# A nanobody at the surface of a Bacillus integrase domain

Target, an AP2-like integrase N-terminal domain-containing protein from Bacillus: MKKRTKYDDVYIDDNGVIFYQIECQSEGKRIRKKCKVGSDGKPFLSAFEAHKEVTRLKRELNQRRSNDHL

Starting nanobody: EVQLVESGGGTVQPGGSLRLSCEVSGTGFIILSMGWDRQAPGKQRELVATIHSNGELEYADSVKGRFAISRDKDKNTVYLEMNNLKPEDTAVYYCDVEYRYRITGRNGISWGQGTQVTVSS

Predicted starting complex, target first:
């Protein structure tokens, strides 16, 4: 079971662990990323930290879609 | 357990002002952030304002310059000063708090029951 936070795609699990989920394309397939750690490999200390990571990832995915055009 | 008590809602004319308050009570946790969300009928709940324990502030673009969030650290109370209110600000406003339990290190979030704000011409 997961609990929503005030941030889109950021949740808290039943053990009080913050994680994010996003949908993205990888090698032409739709996948769902679920991550409990940041880019530094450490758990998120707050929902805000996870929110900043999701924001960065969404920007990167948007740039890949633009760059895939001819 | 973490308890939230909201107050300060009501009905005002366009251009009016209201001040919302939310007191957080309980023991055994540290507060990571306090804030406000709102939900108008038929719409998704949206973030309005947040004050983080490090002093960082967040505001929705639609309320920047009109709303101000602040906290009283002695009473674990967060305030939302709402000025120049508009009909589109009509919603149920929810206090929110993110916290972490001292002993277990578990993160949690709690929401108030909501207070109605109505801006009518």
């Amino acid at each position: 079971m997961k609990k929503r936070t005030k941030y889109d795609d950021v949740y808290i699990d039943d053990n009080g662990v913050i994680f994010y989920q996003i949908e993205c394309q990888s090698e032409g397939k739709r996948i769902r990323k679920k991550c409990k750690v940041g880019s530094d490999g450490k758990p998120f200390l707050s929902a805000f930290e996870a929110h900043k990571e999701v924001t960065r990832l969404k920007r990167e995915l948007n740039q890949r879609r633009s760059n895939d055009h001819l | 357990e973490v308890q939230l008590v909201e107050s300060g809602g009501g009905t005002v004319q366009p251009g009016g002002s209201l001040r919302l308050s939310c007191e957080v009570s309980g023991t055994g946790f540290i507060i990571l952030s306090m804030g406000w969300d709102r939900q108008a009928p038929g719409k998704q709940r949206e973030l309005v304002a947040t004050i983080h324990s490090n002093g960082e502030l967040e505001y929705a673009d639609s309320v920047k310059g009109r709303f101000a969030i602040s906290r009283d650290k002695d009473k674990n109370t967060v305030y939302l000063e709402m000025n120049n209110l508009k009909p589109e600000d009509t919603a149920v406003y929810y206090c929110d708090v993110e916290y972490r339990y001292r002993i277990t290190g578990r993160n949690g979030i709690s929401w108030g029951q909501g207070t109605q704000v109505t801006v009518s011409s």

Both chains are numbered sequentially, without an antibody numbering scheme. The target site includes a loop bearing Lys6 and Tyr7, a strand-and-loop stretch from Ile12 to Ile18, and Leu45 and Ser46 leading into a helix with Ala47 and Phe48. The nanobody meets it through all three binding loops (CDRs) and some framework residues.

No binder here has been made or tested, and all structures and outcomes are computed. Each variant is built on the current lead, initially the starting nanobody, and replaces it only by outperforming it.

## 1. G35A + D96L

With G35A + D96L, the current lead is predicted to remain the better binder. Asp96 in CDR3 forms a salt bridge with target Lys6; leucine keeps contact but cannot pair with the charge. Binder Glu98 takes up a bridge instead, apparently without making good the loss. Position 35 only grazes Lys6 either way.

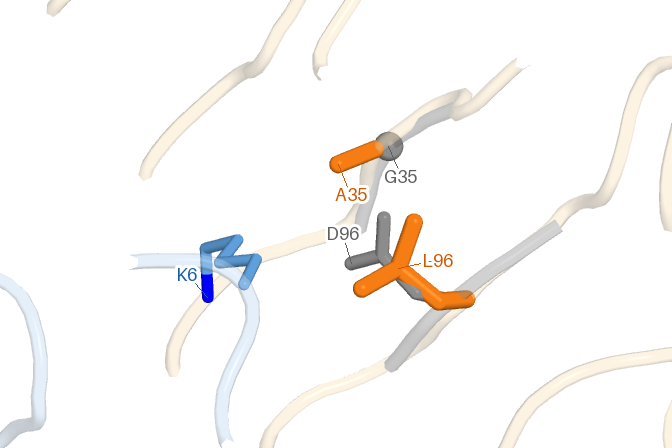
D96L and G35A beside target Lys6, with old side chains gray, new ones orange and target residues blue. Each close-up shows one of several predicted models, with close polar atoms joined by dashes; the text goes by what most predictions agree on, which may be fewer bonds.

## 2. T50D + D96Y + R106Q + N107L

The forecast for T50D + D96Y + R106Q + N107L is much poorer binding. Thr50 and Asp96 hold target Lys6, Arg106 rests against target Asn15 and Gly16, and Asn107 hydrogen-bonds to the target backbone. The variant has no reliable placement, so the damage cannot be apportioned.

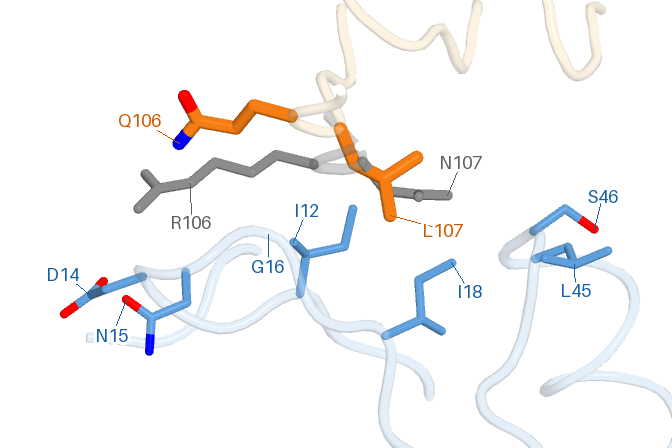
N107L and R106Q near target Asn15, Gly16, Ile18 and Leu45.

## 3. R106I + G108H

Adding R106I + G108H should weaken binding. Isoleucine only brushes target Asn15 and Gly16, where arginine lies snugly, and His108 adds nothing substantial at target Ile12. Between them, binder Asn107 loses its main-chain hydrogen bond to Gly16, suggesting that this stretch of CDR3 sits less well.

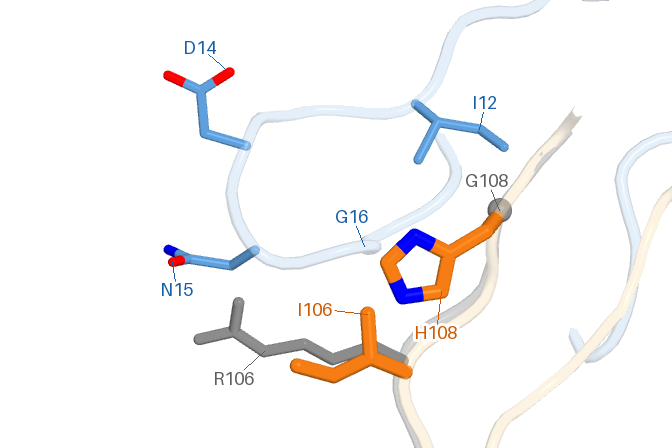
R106I and G108H near target Ile12, Asn15 and Gly16.

## 4. H52F + E98Y + R106H + I109E

H52F + E98Y + R106H + I109E is predicted to be strongly unfavorable. Besides Arg106, it replaces His52 against target Phe48, Glu98 at target Ala47, and Ile109 against target Lys3, Thr5 and Ile12. No dependable complex emerges. Glu98 accepts a backbone hydrogen bond near the start of a helix, where a negative charge is generally welcome, and tyrosine may be a poor substitute.

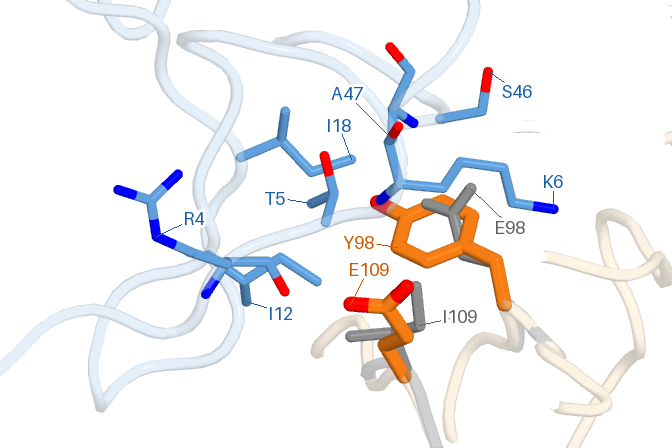
I109E and E98Y, laid onto the lead's pose, near target Thr5, Ile12, Ser46 and Ala47.

## 5. T50V + H52M + R100G + I109R

Computationally, T50V + H52M + R100G + I109R binds far worse than the current lead. Valine lacks the hydroxyl that bonds to target Lys6, glycine lacks the side chain that reaches the backbone of target Leu45, and Arg109 adds positive charge near a basic segment. Any could contribute, but the binding geometry is too uncertain to tell.

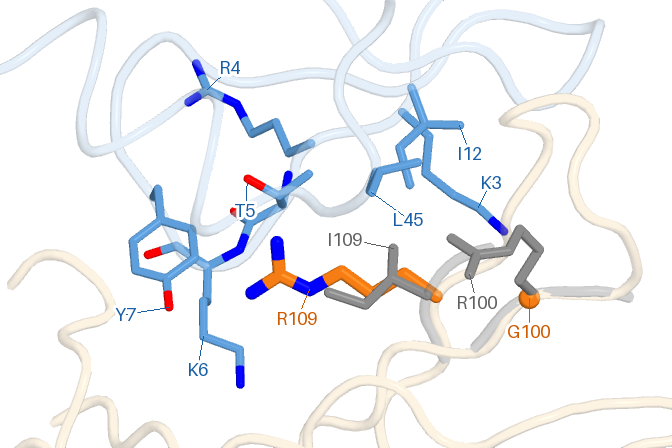
I109R and R100G, laid onto the lead's pose, near target Lys3, Thr5, Ile12 and Leu45.

## 6. L32Y + E98V

In the model, L32Y + E98V appears to compromise binding severely. Leu32 in CDR1 and Glu98 both lie against target Ser46. The variant finds no convincing position; plausibly tyrosine crowds this spot, while valine cannot supply the hydrogen bond to target Ala47.

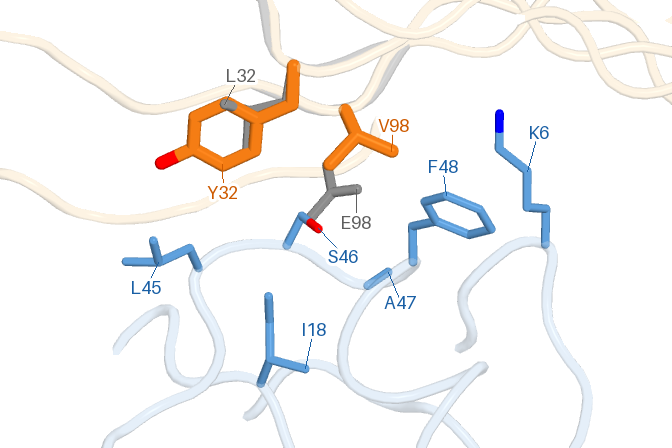
E98V and L32Y, laid onto the lead's pose, near target Ser46 and Ala47.

## 7. D96K + R100K + N107F + I109S

With D96K + R100K + N107F + I109S, the current lead is expected to stay far ahead. Lys96 would put a like charge beside target Lys6, and Phe107 lacks asparagine's hydrogen-bonding amide. Both are plausible liabilities, though no trustworthy structure separates them from the other two changes.

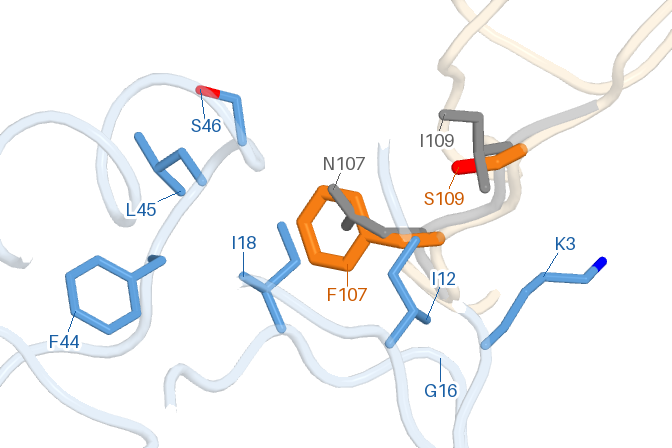
N107F and I109S, laid onto the lead's pose, near target Ile12, Gly16, Ile18 and Leu45.

## 8. L32N + G108S

The forecast for L32N + G108S is improved binding. Ser108 hydrogen-bonds to target Lys3, which glycine did not, while Asn32 touches target Ser46 more lightly than leucine. Binder Asn107 trades its bond to target Leu45 for a second one to the Gly16 backbone and gains contact with Ile12. This reseating may help, though neither change can be credited alone. The variant becomes the current lead.

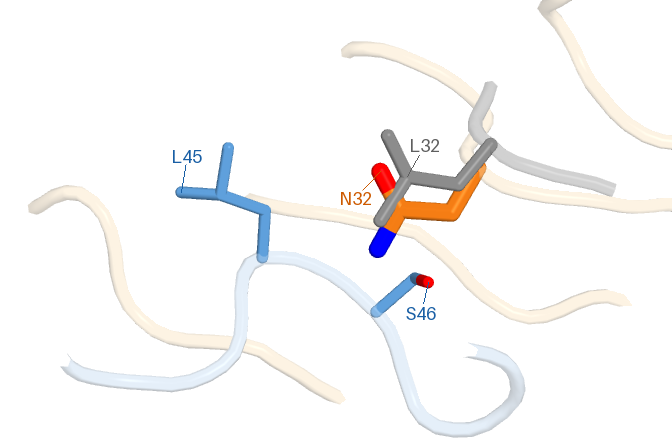
L32N beside target Leu45 and Ser46.

## 9. G35S + N107R

Adding G35S + N107R should make binding much weaker. Arg107 keeps the main-chain bond to target Gly16 and reaches Leu45, but gives up the second Gly16 bond and the Ile12 contact. The compact amide seems to suit this niche better. Ser35 and binder Glu98 both gain contact with target Lys6, so the contacts only partly explain so large a drop.

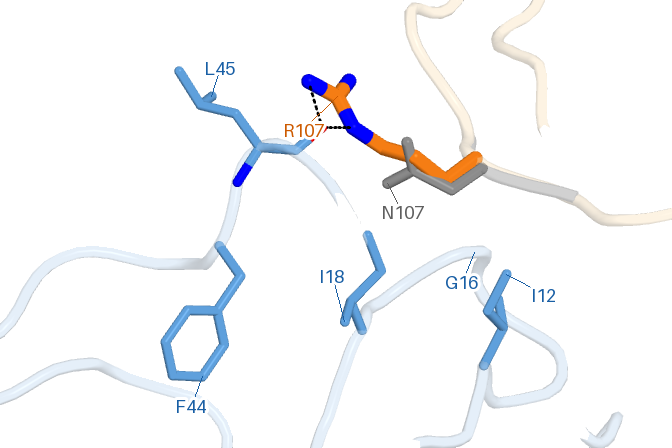
N107R among target Ile12, Gly16, Ile18 and Leu45.

## 10. H52W + R106Y

H52W + R106Y is predicted to be highly unfavorable. In the current lead, His52 meets target Phe48, and Arg106 hydrogen-bonds to the backbone of target Asp14 and Asn15. Tryptophan may be too bulky, and tyrosine cannot match arginine's several hydrogen-bond donors, but the variant's placement is unresolved.

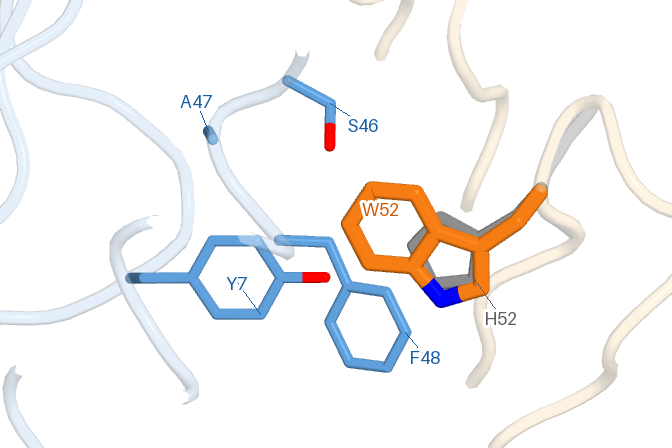
H52W, laid onto the lead's pose, near target Tyr7 and Phe48.

## 11. E58D + R106L

Computationally, E58D + R106L falls far short of the current lead. Glu58 in CDR2 hydrogen-bonds to target Tyr7 and lies against both Tyr7 and Phe48. Aspartate, one carbon shorter, loses Tyr7 and only skims Phe48, so charge without reach seems insufficient. Leu106 still contacts the target loop but makes no hydrogen bonds there.

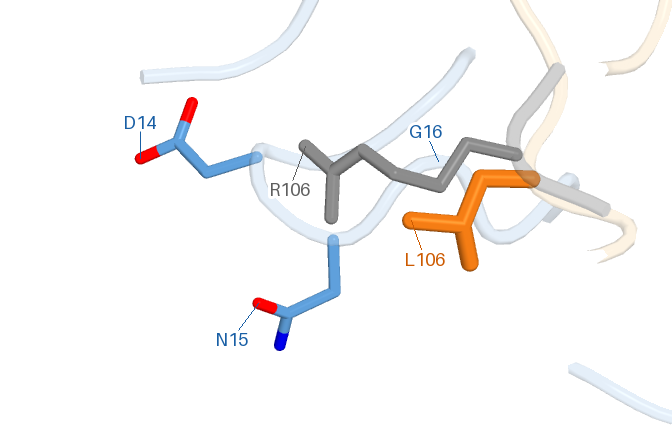
R106L beside target Asp14, Asn15 and Gly16.

## 12. N32H + S33Y + E58D + D96L

In the model, N32H + S33Y + E58D + D96L appears to harm binding greatly. It enlarges two lightly engaged CDR1 residues, shortens the partner of target Tyr7 and removes the acid paired with target Lys6. No credible arrangement results, so the cause remains open.

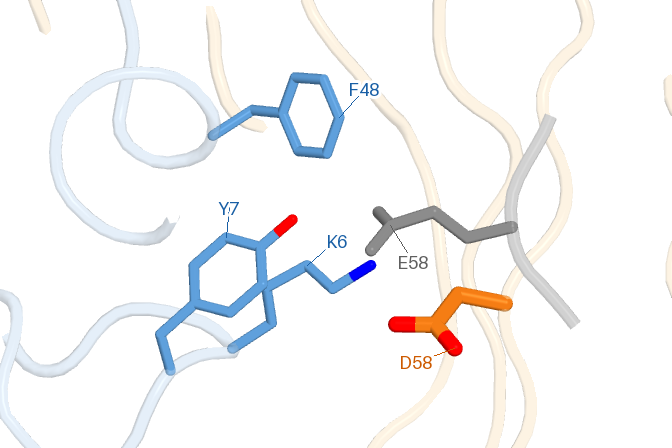
E58D near target Lys6, Tyr7 and Phe48.

## 13. N32L + N54D + Y101I + S108E

With N32L + N54D + Y101I + S108E, the current lead is predicted to bind better than the variant. Glu108 forms a salt bridge with target Lys3 and Leu32 regains target Ser46, while positions 54 and 101 stay out of steady contact. However, binder Asn107 returns to target Leu45, losing Ile12 and its second Gly16 bond. That shift may outweigh an exposed salt bridge.

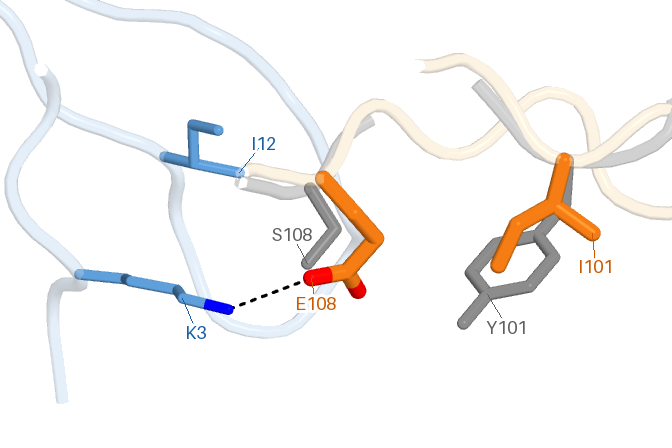
S108E and Y101I, with target Lys3 and Ile12.

## 14. I30R + N54S + Y101W + I109A

The forecast for I30R + N54S + Y101W + I109A is improved binding. Positions 30, 54 and 101 make no lasting target contact before or after. Ala109 gives up isoleucine's contact with target Thr5 and just brushes Arg4 and Ile12. Binder Asn32 settles against target Ser46, but Ser108 loses target Lys3 and Asn107 loses Ile12. These contacts do not explain the gain. All four changes pass into the current lead.

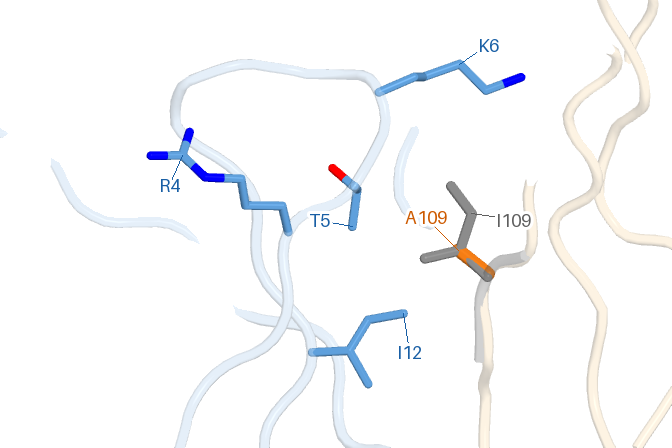
I109A near target Arg4, Thr5 and Ile12.

## 15. T50K + E58S + G105E + N107H

Adding T50K + E58S + G105E + N107H should weaken binding sharply. Lysine would face target Lys6, serine is probably too short for target Tyr7, and Glu105 and His107 alter the loop beside target Gly16. These are only candidate causes, since the complex cannot be modelled reliably.

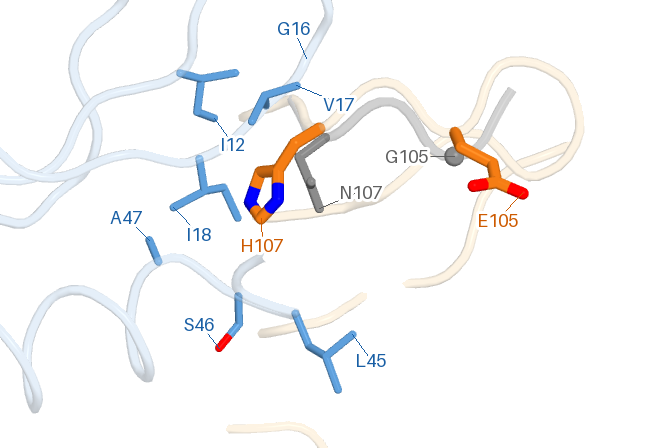
N107H and G105E, laid onto the lead's pose, near target Ile12, Gly16 and Ile18.

## 16. S33A + E58R + D96E + R106P

S33A + E58R + D96E + R106P is predicted to be very unfavorable. Ser33 now hydrogen-bonds to target Lys6, which its replacement's methyl group cannot do. Arg58 reverses a charge, Glu96 lengthens the salt-bridging side chain, and Pro106 constrains the loop at target Asp14. With no settled geometry, their effects are inseparable.

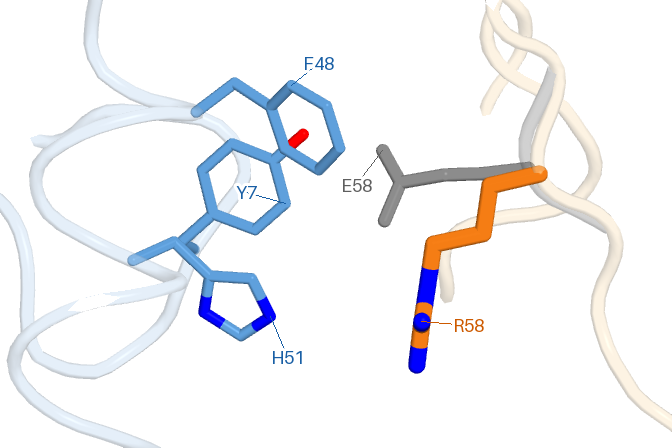
E58R, laid onto the lead's pose, near target Tyr7, Phe48 and His51.

## 17. M34Y + E58W

Computationally, M34Y + E58W binds less well than the current lead. An aromatic residue might seem suited to target Tyr7 and Phe48, yet Trp58 holds neither, and the glutamate's hydrogen bond is gone. Position 34 stays marginal at target Lys6, making position 58 the likelier cause.

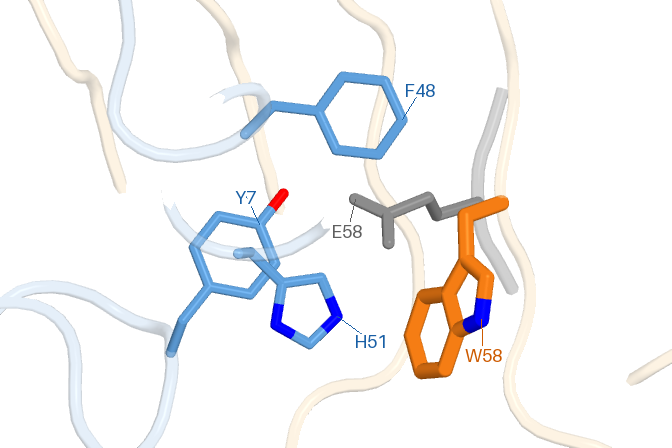
E58W near target Tyr7, Phe48 and His51.

## 18. E58D + E98L + G105R + R106I

In the model, E58D + E98L + G105R + R106I appears to undermine binding badly, leaving no well-defined complex. It alters the side chains that hydrogen-bond to target Tyr7, Ala47 and Asp14 all at once. An arginine at neighboring position 105 does not rescue the combination.

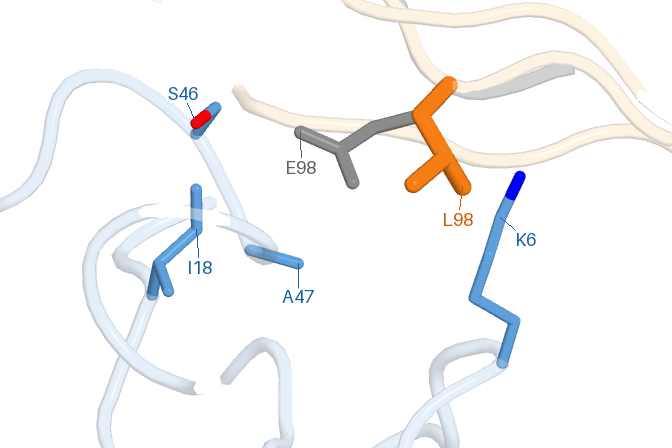
E98L, laid onto the lead's pose, near target Ser46 and Ala47.

## 19. M34T + E58Y + R100T + R106Y

With M34T + E58Y + R100T + R106Y, the current lead is expected to remain much the better binder. Tyr58 loses target Tyr7 and Phe48, while Tyr106 rests on target Asn15 and Gly16 without the bond to Asp14. Positions 34 and 100 remain peripheral. Extra contact with target Lys6, from binder Asp96 and Trp111, apparently cannot replace these polar links.

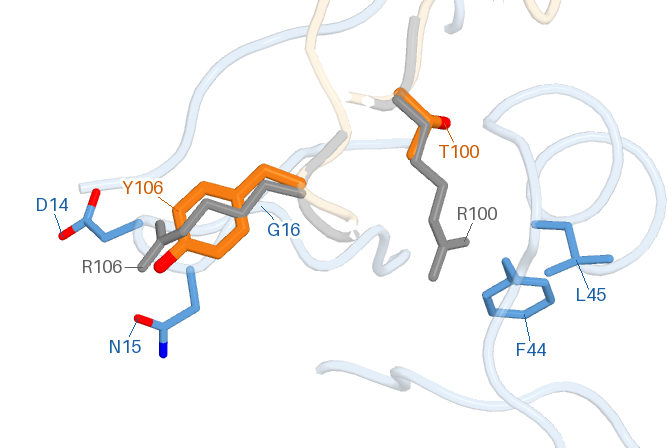
R106Y and R100T near target Asp14, Asn15, Gly16 and Leu45.

## What this target wants from a binder

The best design is variant 14, carrying I30R + L32N + N54S + Y101W + G108S + I109A: EVQLVESGGGTVQPGGSLRLSCEVSGTGFRINSMGWDRQAPGKQRELVATIHSSGELEYADSVKGRFAISRDKDKNTVYLEMNNLKPEDTAVYYCDVEYRWRITGRNSASWGQGTQVTVSS

It is predicted to bind far better than the starting nanobody, with moderate confidence in the modelled interface.

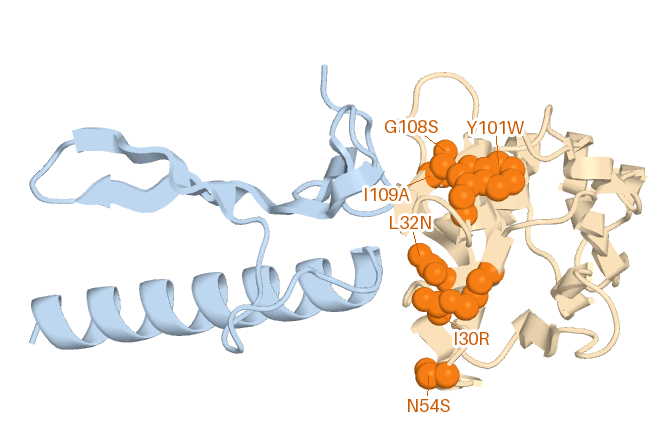
The final complex, with target pale blue, binder pale orange and side chains that differ from the start as orange spheres.

The predictions favor keeping a polar core, although no change was examined alone. Target Lys6 is best served by the binder's acidic Asp96, with small hydroxyl-bearing Ser33 and Thr50 alongside. Target Tyr7 and Phe48 favor the reach and carboxylate of Glu58, with His52 and Glu56 also against Phe48. Binder Glu98 supplies an acceptor for the target Ala47 backbone, while Arg106 and the compact amide of Asn107 bond to the target backbone at Asp14 and Gly16.

The computed gains come from the margins, in combinations that include small residues at binder positions 32, 108 and 109 and changes outside the contact surface. The predictions argue against shortening Glu58, placing positive charge beside target Lys6, or exchanging the hydrogen-bonding side chains at binder positions 58, 96, 98, 106 and 107 for greasy or aromatic ones.